Side-chain preferences of a minibinder against a lipocalin-like protein

A proline, its side chain closed into a ring with its own backbone, lies in a loop among the strands that make up this binding site. The target is a lipocalin-like domain-containing protein from Gammaproteobacteria, and its partner is a 74-residue minibinder. No affinity measurement underlies what follows: structures and outcomes alike are predictions.

Target sequence: MKMKASLLALSLLASVSCFAAETYQVSTSVYANGELIASPVMVVEADKMASITIGNDFSFNLTVKPNQDDTVGVITAVTVGNDTVTPSFTVAYGKEATMEIGSQKLTLLVSKVGS

Starting binder: EEEELSEKALEVIERSYEFFLEFAREVAERRGLADRPYYLYAEIRRTPDGDWRVVFVFRLADGFEIRNEFIVSN

Predicted complex (target, then binder):
Amino acid sequence: MKMKASLLALSLLASVSCFAAETYQVSTSVYANGELIASPVMVVEADKMASITIGNDFSFNLTVKPNQDDTVGVITAVTVGNDTVTPSFTVAYGKEATMEIGSQKLTLLVSKVGS
Amino acid sequence: EEEELSEKALEVIERSYEFFLEFAREVAERRGLADRPYYLYAEIRRTPDGDWRVVFVFRLADGFEIRNEFIVSN
């Protein structure tokens, strides 16, 4: 069964104060050659891939893998133009991480949703 | 069997939609298209594993599409 929202938007629900621990908000910024290309925010469940694209010029894929300590792994693949990088991050919740790879700079911050 | 979206899955989808709209409008603004017509739709399909695959699409006036795809458990 498919549900489609063809009007303005899906009905908004009030924020739930407690989500399952498997749901995360990942805030990112992607720079290429010093220029900010995109700043996507994605809400994801643990171990489920999410992606966001802009035409054929930008693609960002990620998967969040919580660790048993208070850190979380994030596996990414980011394409700007024809330049693809596939960095992995290990970060503490609420702490921004930055990585420079070739001409790209990625920042990433992971938060638990509803806490 | 055909299951309805759970309340939890719907909350994840709606929060993701809010961030997607904000992101898509920012992209439109940087392309000089913020005040131009756009097309917006969402697709939600059941996966073979019993999850939901969600795709949001924002199509700008110049024909470029912004897409967000993710999986959410029911």
């Amino acid at each position: 069964m498919k549900m489609k929202a063809s009007l303005l938007a899906l009905s908004l629900l009030a924020s739930v104060s407690c989500f399952a621990a498997e749901t995360y908000q990942v805030s990112t910024s992607v720079y290429a050659n010093g220029e900010l290309i995109a700043s996507p925010v994605m809400v994801v469940e643990a171990d489920k891939m999410a992606s966001i694209t802009i035409g054929n010029d930008f693609s960002f894929n990620l998967t969040v893998k919580p660790n048993q300590d208070d850190t979380v792994g994030v596996i990414t693949a980011v394409t700007v133009g024809n330049d693809t990088v596939t960095p992995s991050f290990t970060v503490a919740y609420g702490k921004e991480a930055t990585m420079e790879i070739g001409s790209q700079k990625l920042t990433l911050l992971v938060s638990k949703v509803g806490s | 069997e055909e299951e309805e979206l759970s309340e939890k899955a719907l909350e994840v989808i709606e929060r993701s939609y809010e961030f997607f709209l904000e992101f898509a409008r920012e992209v439109a603004e940087r392309r000089g298209l913020a005040d131009r017509p756009y097309y917006l739709y969402a697709e939600i399909r059941r996966t073979p594993d019993g999850d939901w695959r969600v795709v949001f699409v924002f199509r700008l006036a110049d024909g470029f599409e912004i897409r967000n795809e993710f999986i959410v458990s029911n």

The binder's third strand pairs with a target strand through backbone hydrogen bonds to Ser51, Thr53 and Gly55. Its first helix covers the adjoining surface, including that proline, Pro40. Each mutant is made from, and compared with, the best design so far, called the incumbent.

Threonine in place of Ile13, in the first helix, leaves predicted affinity about the same. Neither side chain steadily touches the target. Elsewhere, binder Ile66 meets target Ile54 and binder Ile71 gains a backbone hydrogen bond to target Met49, without evident benefit.

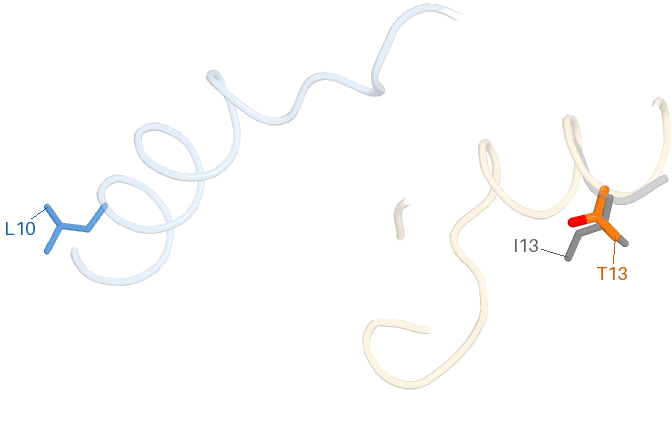
Threonine (new, orange) in place of Ile13 (old, gray), with target Leu10 (blue). The close-ups each come from a single predicted structure, whose polar contacts are dashed; the discussion ignores those that don't recur across predictions.

Tyrosine in place of Phe23, together with isoleucine in place of Glu69, gives a poorer predicted binder. From the helix, Phe23 rests against target Ala38, Ser39, Pro40, Ile52 and Ile54. Tyrosine hydrogen-bonds to the Ser39 backbone but leaves Ala38 and Ile52, while strand position 69 keeps its backbone bond to target Ser51. The pose shifts, and binder Val27, Arg30 and Asn68 lose contacts. The hydroxyl may suit this largely nonpolar patch badly, although this mutant cannot separate the two mutations.

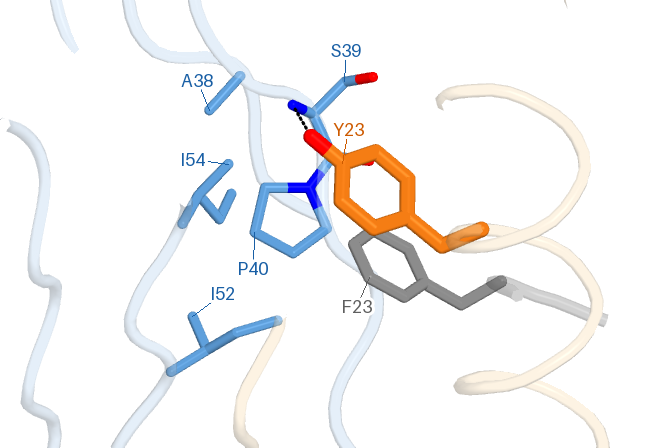
Tyrosine in place of Phe23, with target Ala38, Ser39, Pro40, Ile52 and Ile54.

With arginine in place of Lys8 and isoleucine in place of Val12, both in the helix, predicted affinity rises. The lysine lay against target Ala20; arginine reaches the target's Phe19 and Ala21, hydrogen-bonds to Thr23 and forms a salt bridge with Glu45. Valine only grazed target Thr23 and Val43, whereas the larger isoleucine settles against Thr23 and Glu45. Either the polar bonds or the fuller packing could be responsible, and both mutations are carried forward.

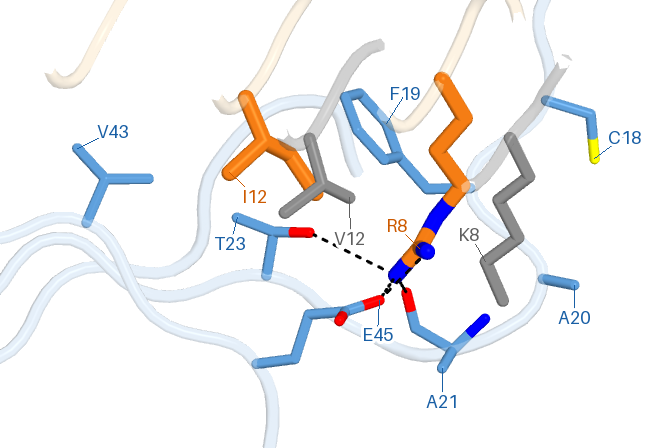
Arginine in place of Lys8 and isoleucine in place of Val12, with target Ala21, Thr23, Val43 and Glu45.

Proline in place of Glu7 is computed to be neutral. The glutamate brushed target Ser17, and proline instead touches Met3. Proline usually disrupts helices, so its position near the start of this one may explain the tolerance.

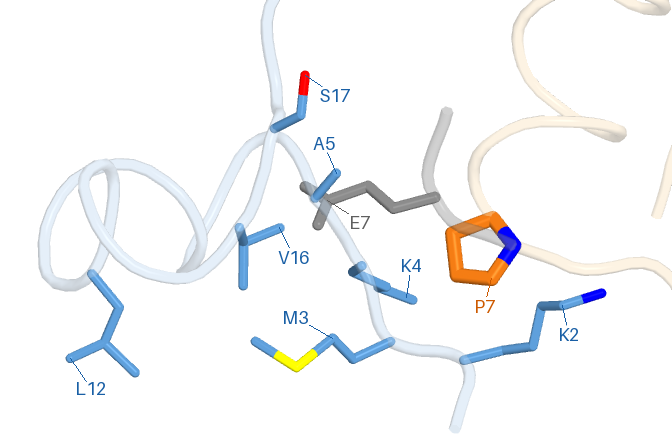
Proline in place of Glu7, with target residues including Met3 and Ser17.

Leucine in place of Ala28 is expected to enhance affinity, and this mutant becomes the incumbent. Neither residue at this helix position holds a contact with the target, but the pose shifts and binder Arg31 gains a salt bridge with target Asp57. The benefit is presumably indirect, with the bulkier side chain perhaps altering how the helix sits.

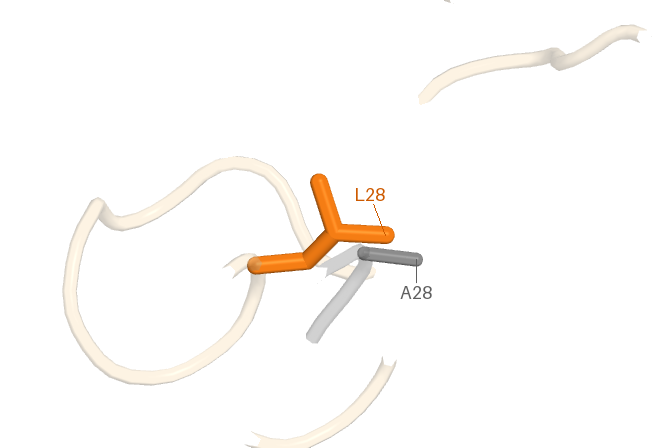
Leucine in place of Ala28, with no target residue near enough to draw.

Glutamate in place of Arg8 makes little difference to predicted affinity. The hydrogen bonds to target Ala21 and Thr23 and the salt bridge with Glu45 give way to glancing contact with target residues 18 to 20. The contacts do not explain why reversing the charge costs so little, but the arginine appears dispensable. It nonetheless stays, since a tie leaves the incumbent in place.

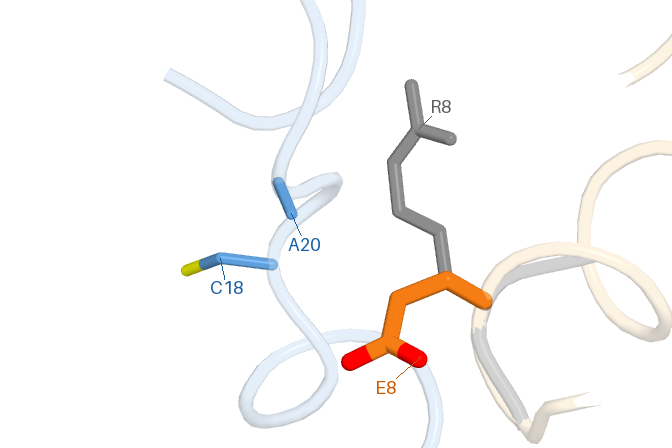
Glutamate in place of Arg8, with target Cys18 and Ala20 and the old binder overlaid on the new pose.

Threonine in place of the binder's Phe19 yields neither a predicted gain nor a loss. The ring extends from the helix across target Gln25, Val41 and Val43, while threonine reaches only Val41. Broad aromatic coverage seems unnecessary here.

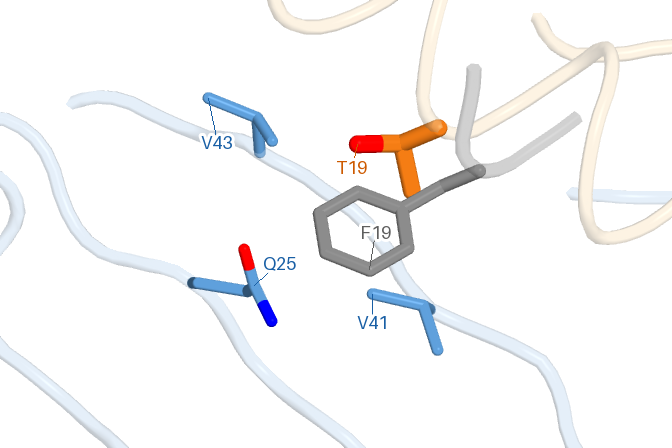
Threonine in place of Phe19, with target Gln25, Val41 and Val43.

Phenylalanine in place of Glu2 gives a comparable predicted binder. This position in the amino-terminal loop has no lasting contact with the target, whether charged or aromatic.

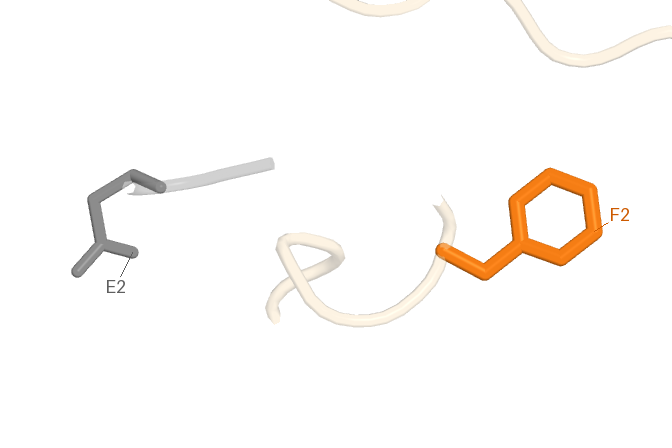
Phenylalanine in place of Glu2, with the old binder overlaid on the new pose.

Predicted affinity holds level with leucine in place of Glu69. The backbone bond to target Ser51 persists, and leucine adds nonpolar contact with Met49. This strand position probably contributes mainly through its backbone.

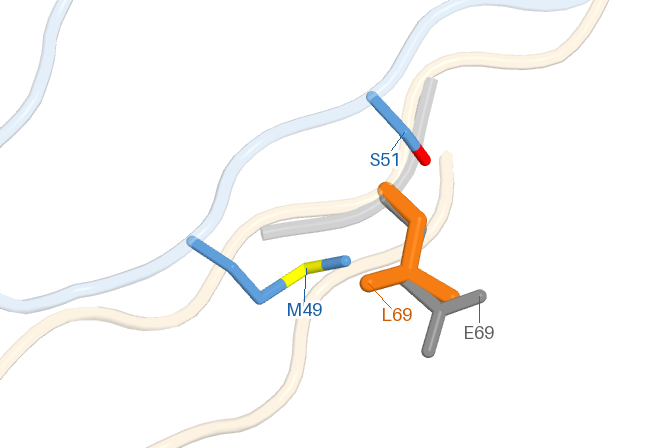
Leucine in place of Glu69, with target Met49 and Ser51.

Valine in place of Ile71, further along that strand, has no appreciable computed effect. The shorter side chain still lies against target Lys48. The incumbent's backbone hydrogen bond to target Met49 disappears, suggesting that this end of the strand pairing matters little.

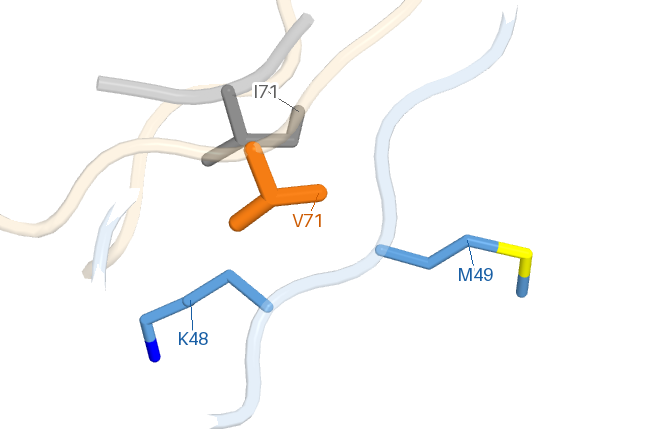
Valine in place of Ile71, with target Lys48 and Met49.

Tyrosine in place of Phe23, on its own, is computed to be unfavorable. It retains target Pro40 and Ile52 but loses Ala38, Ser39 and Ile54, and makes no hydrogen bond to the target. New packing of binder Ile12 on target Val43, and of binder Ile66 on target Ile54, does not compensate. A plausible cost is holding an unpaired hydroxyl against a nonpolar surface.

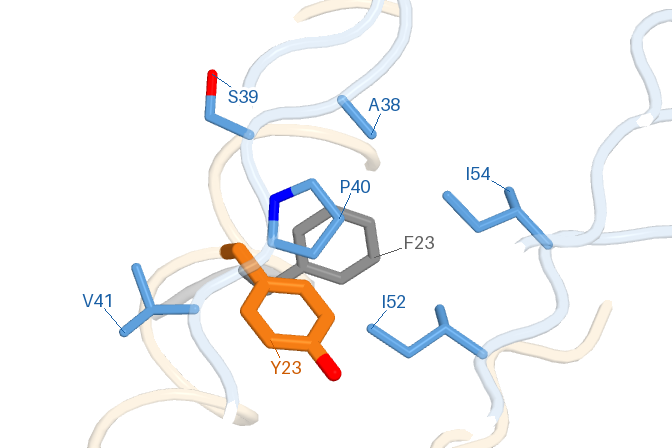
Tyrosine in place of Phe23, with target Ala38 through Val41, Ile52 and Ile54.

Leucine in place of Phe23 brings a predicted gain and is carried forward. It too keeps only target Pro40 and Ile52, and binder Ile66 again meets target Ile54, while binder Ile71 loses its backbone bond to target Met49. Since leucine and tyrosine touch the same residues with opposite outcomes, contacts alone cannot explain the difference. The likely lesson is that a compact, wholly nonpolar side chain fits this patch better than an aromatic ring.

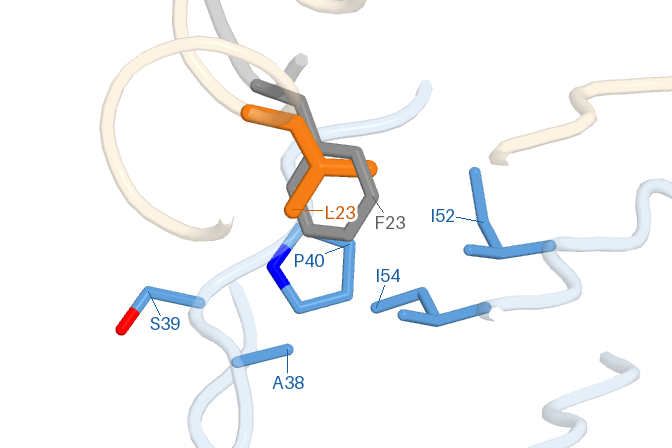
Leucine in place of Phe23, with target Ala38, Ser39, Pro40, Ile52 and Ile54.

Glutamine in place of Arg8 is expected to bind about as well as the incumbent. Its neutral amide preserves the hydrogen bonds to target Thr23 and the Ala21 backbone, and exchanges the Glu45 salt bridge for a hydrogen bond. As with glutamate, the result argues against a need for positive charge.

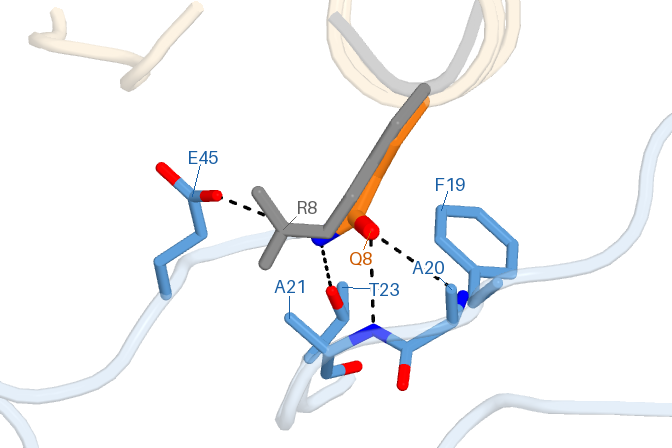
Glutamine in place of Arg8, with target Ala21, Thr23 and Glu45 and the old binder overlaid.

Arginine in place of Leu33 scarcely moves predicted affinity. Neither residue engages the target steadily from this loop, so the new charge apparently finds no partner there.

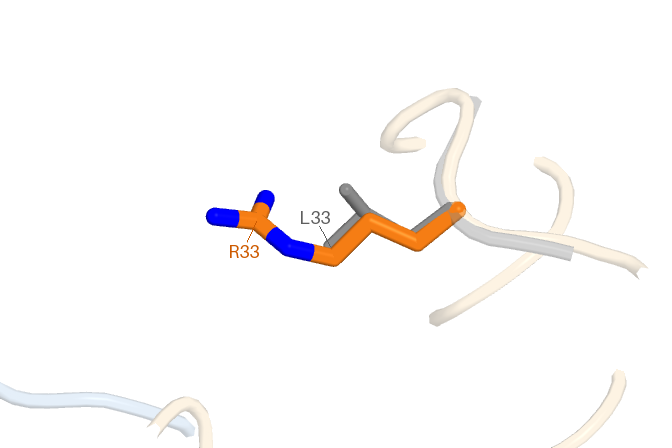
Arginine in place of Leu33, with the old binder overlaid on the new pose.

Isoleucine in place of Val57 is neutral in the predictions. This conservative change lies in the second strand and has no stable target contact before or after.

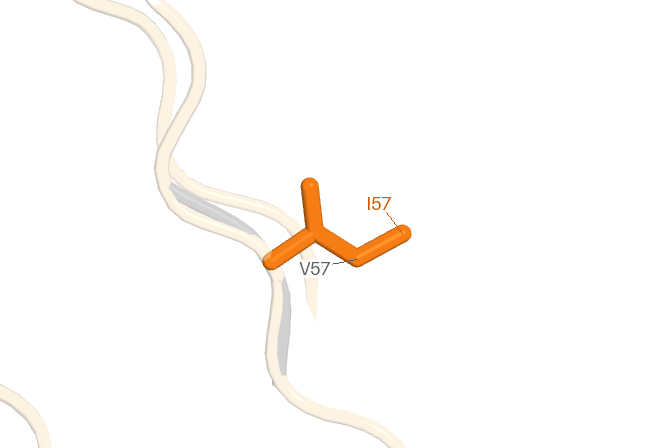
Isoleucine in place of Val57, with the old binder overlaid on the new pose.

Valine in place of Ile12, combined with leucine in place of the binder's Phe19, leaves predicted binding much as it was. Isoleucine sat against target Thr23, Val43 and Glu45, whereas valine only skims Thr23 and Val43. Leucine keeps target Val41 and trades Gln25 and Val43 for Met42. The pose shifts, and binder Arg8 loses its hydrogen bond to target Thr23. Both helix positions seem tolerant, though the mutations could offset each other.

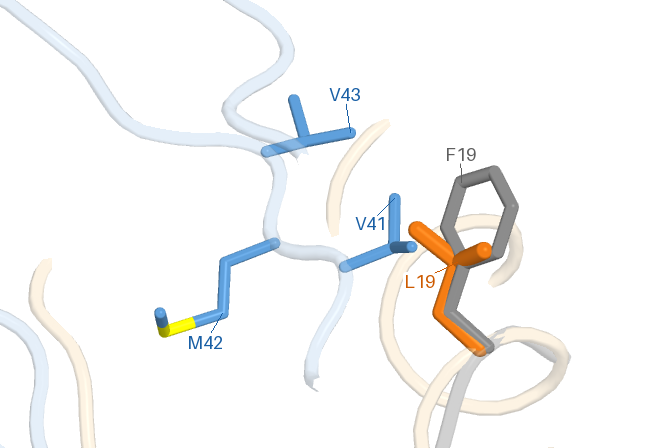
Leucine in place of Phe19, with target Val41, Met42 and Val43 and the old binder overlaid.

The best design overall carries Arg8, Ile12, Leu23 and Leu28. It is a far better predicted binder than the starting design, and its interface is modelled with confidence.

Final binder: EEEELSERALEIIERSYEFFLELAREVLERRGLADRPYYLYAEIRRTPDGDWRVVFVFRLADGFEIRNEFIVSN

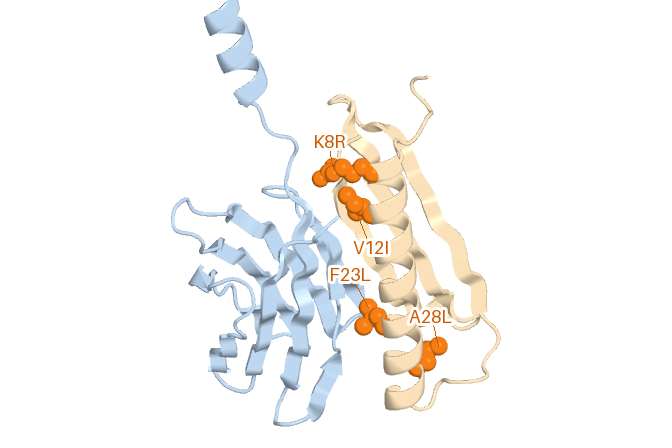
The final complex, with the target pale blue, the binder pale orange and the mutated side chains as orange spheres.

Against this target, the predictions favor a binder that pairs a strand with the target and lays a helix beside it. Binder positions 65, 67 and 69 supply backbone hydrogen bonds to target Gly55, Thr53 and Ser51, while the binder's nonpolar Val27, Phe64 and Ile66 gather around target Ile54. Salt bridges join binder Arg31 to target Asp57 and binder Asp51 to target Lys48, although neither is tested by direct mutation.

The clearest predicted preference is at binder position 23, facing target Pro40 and Ile52, where aliphatic leucine is favored over phenylalanine and tyrosine is best avoided. Leucine is also favored over alanine at position 28, despite lacking direct contact. Arg8 and Ile12 are favored as a pair near target Thr23 and Glu45, but neither is shown to be essential, and position 19 accepts smaller side chains that still reach target Val41. Extra hydrophobic contact at position 69 and the substitutions tried in the binder's loops offer no predicted advantage.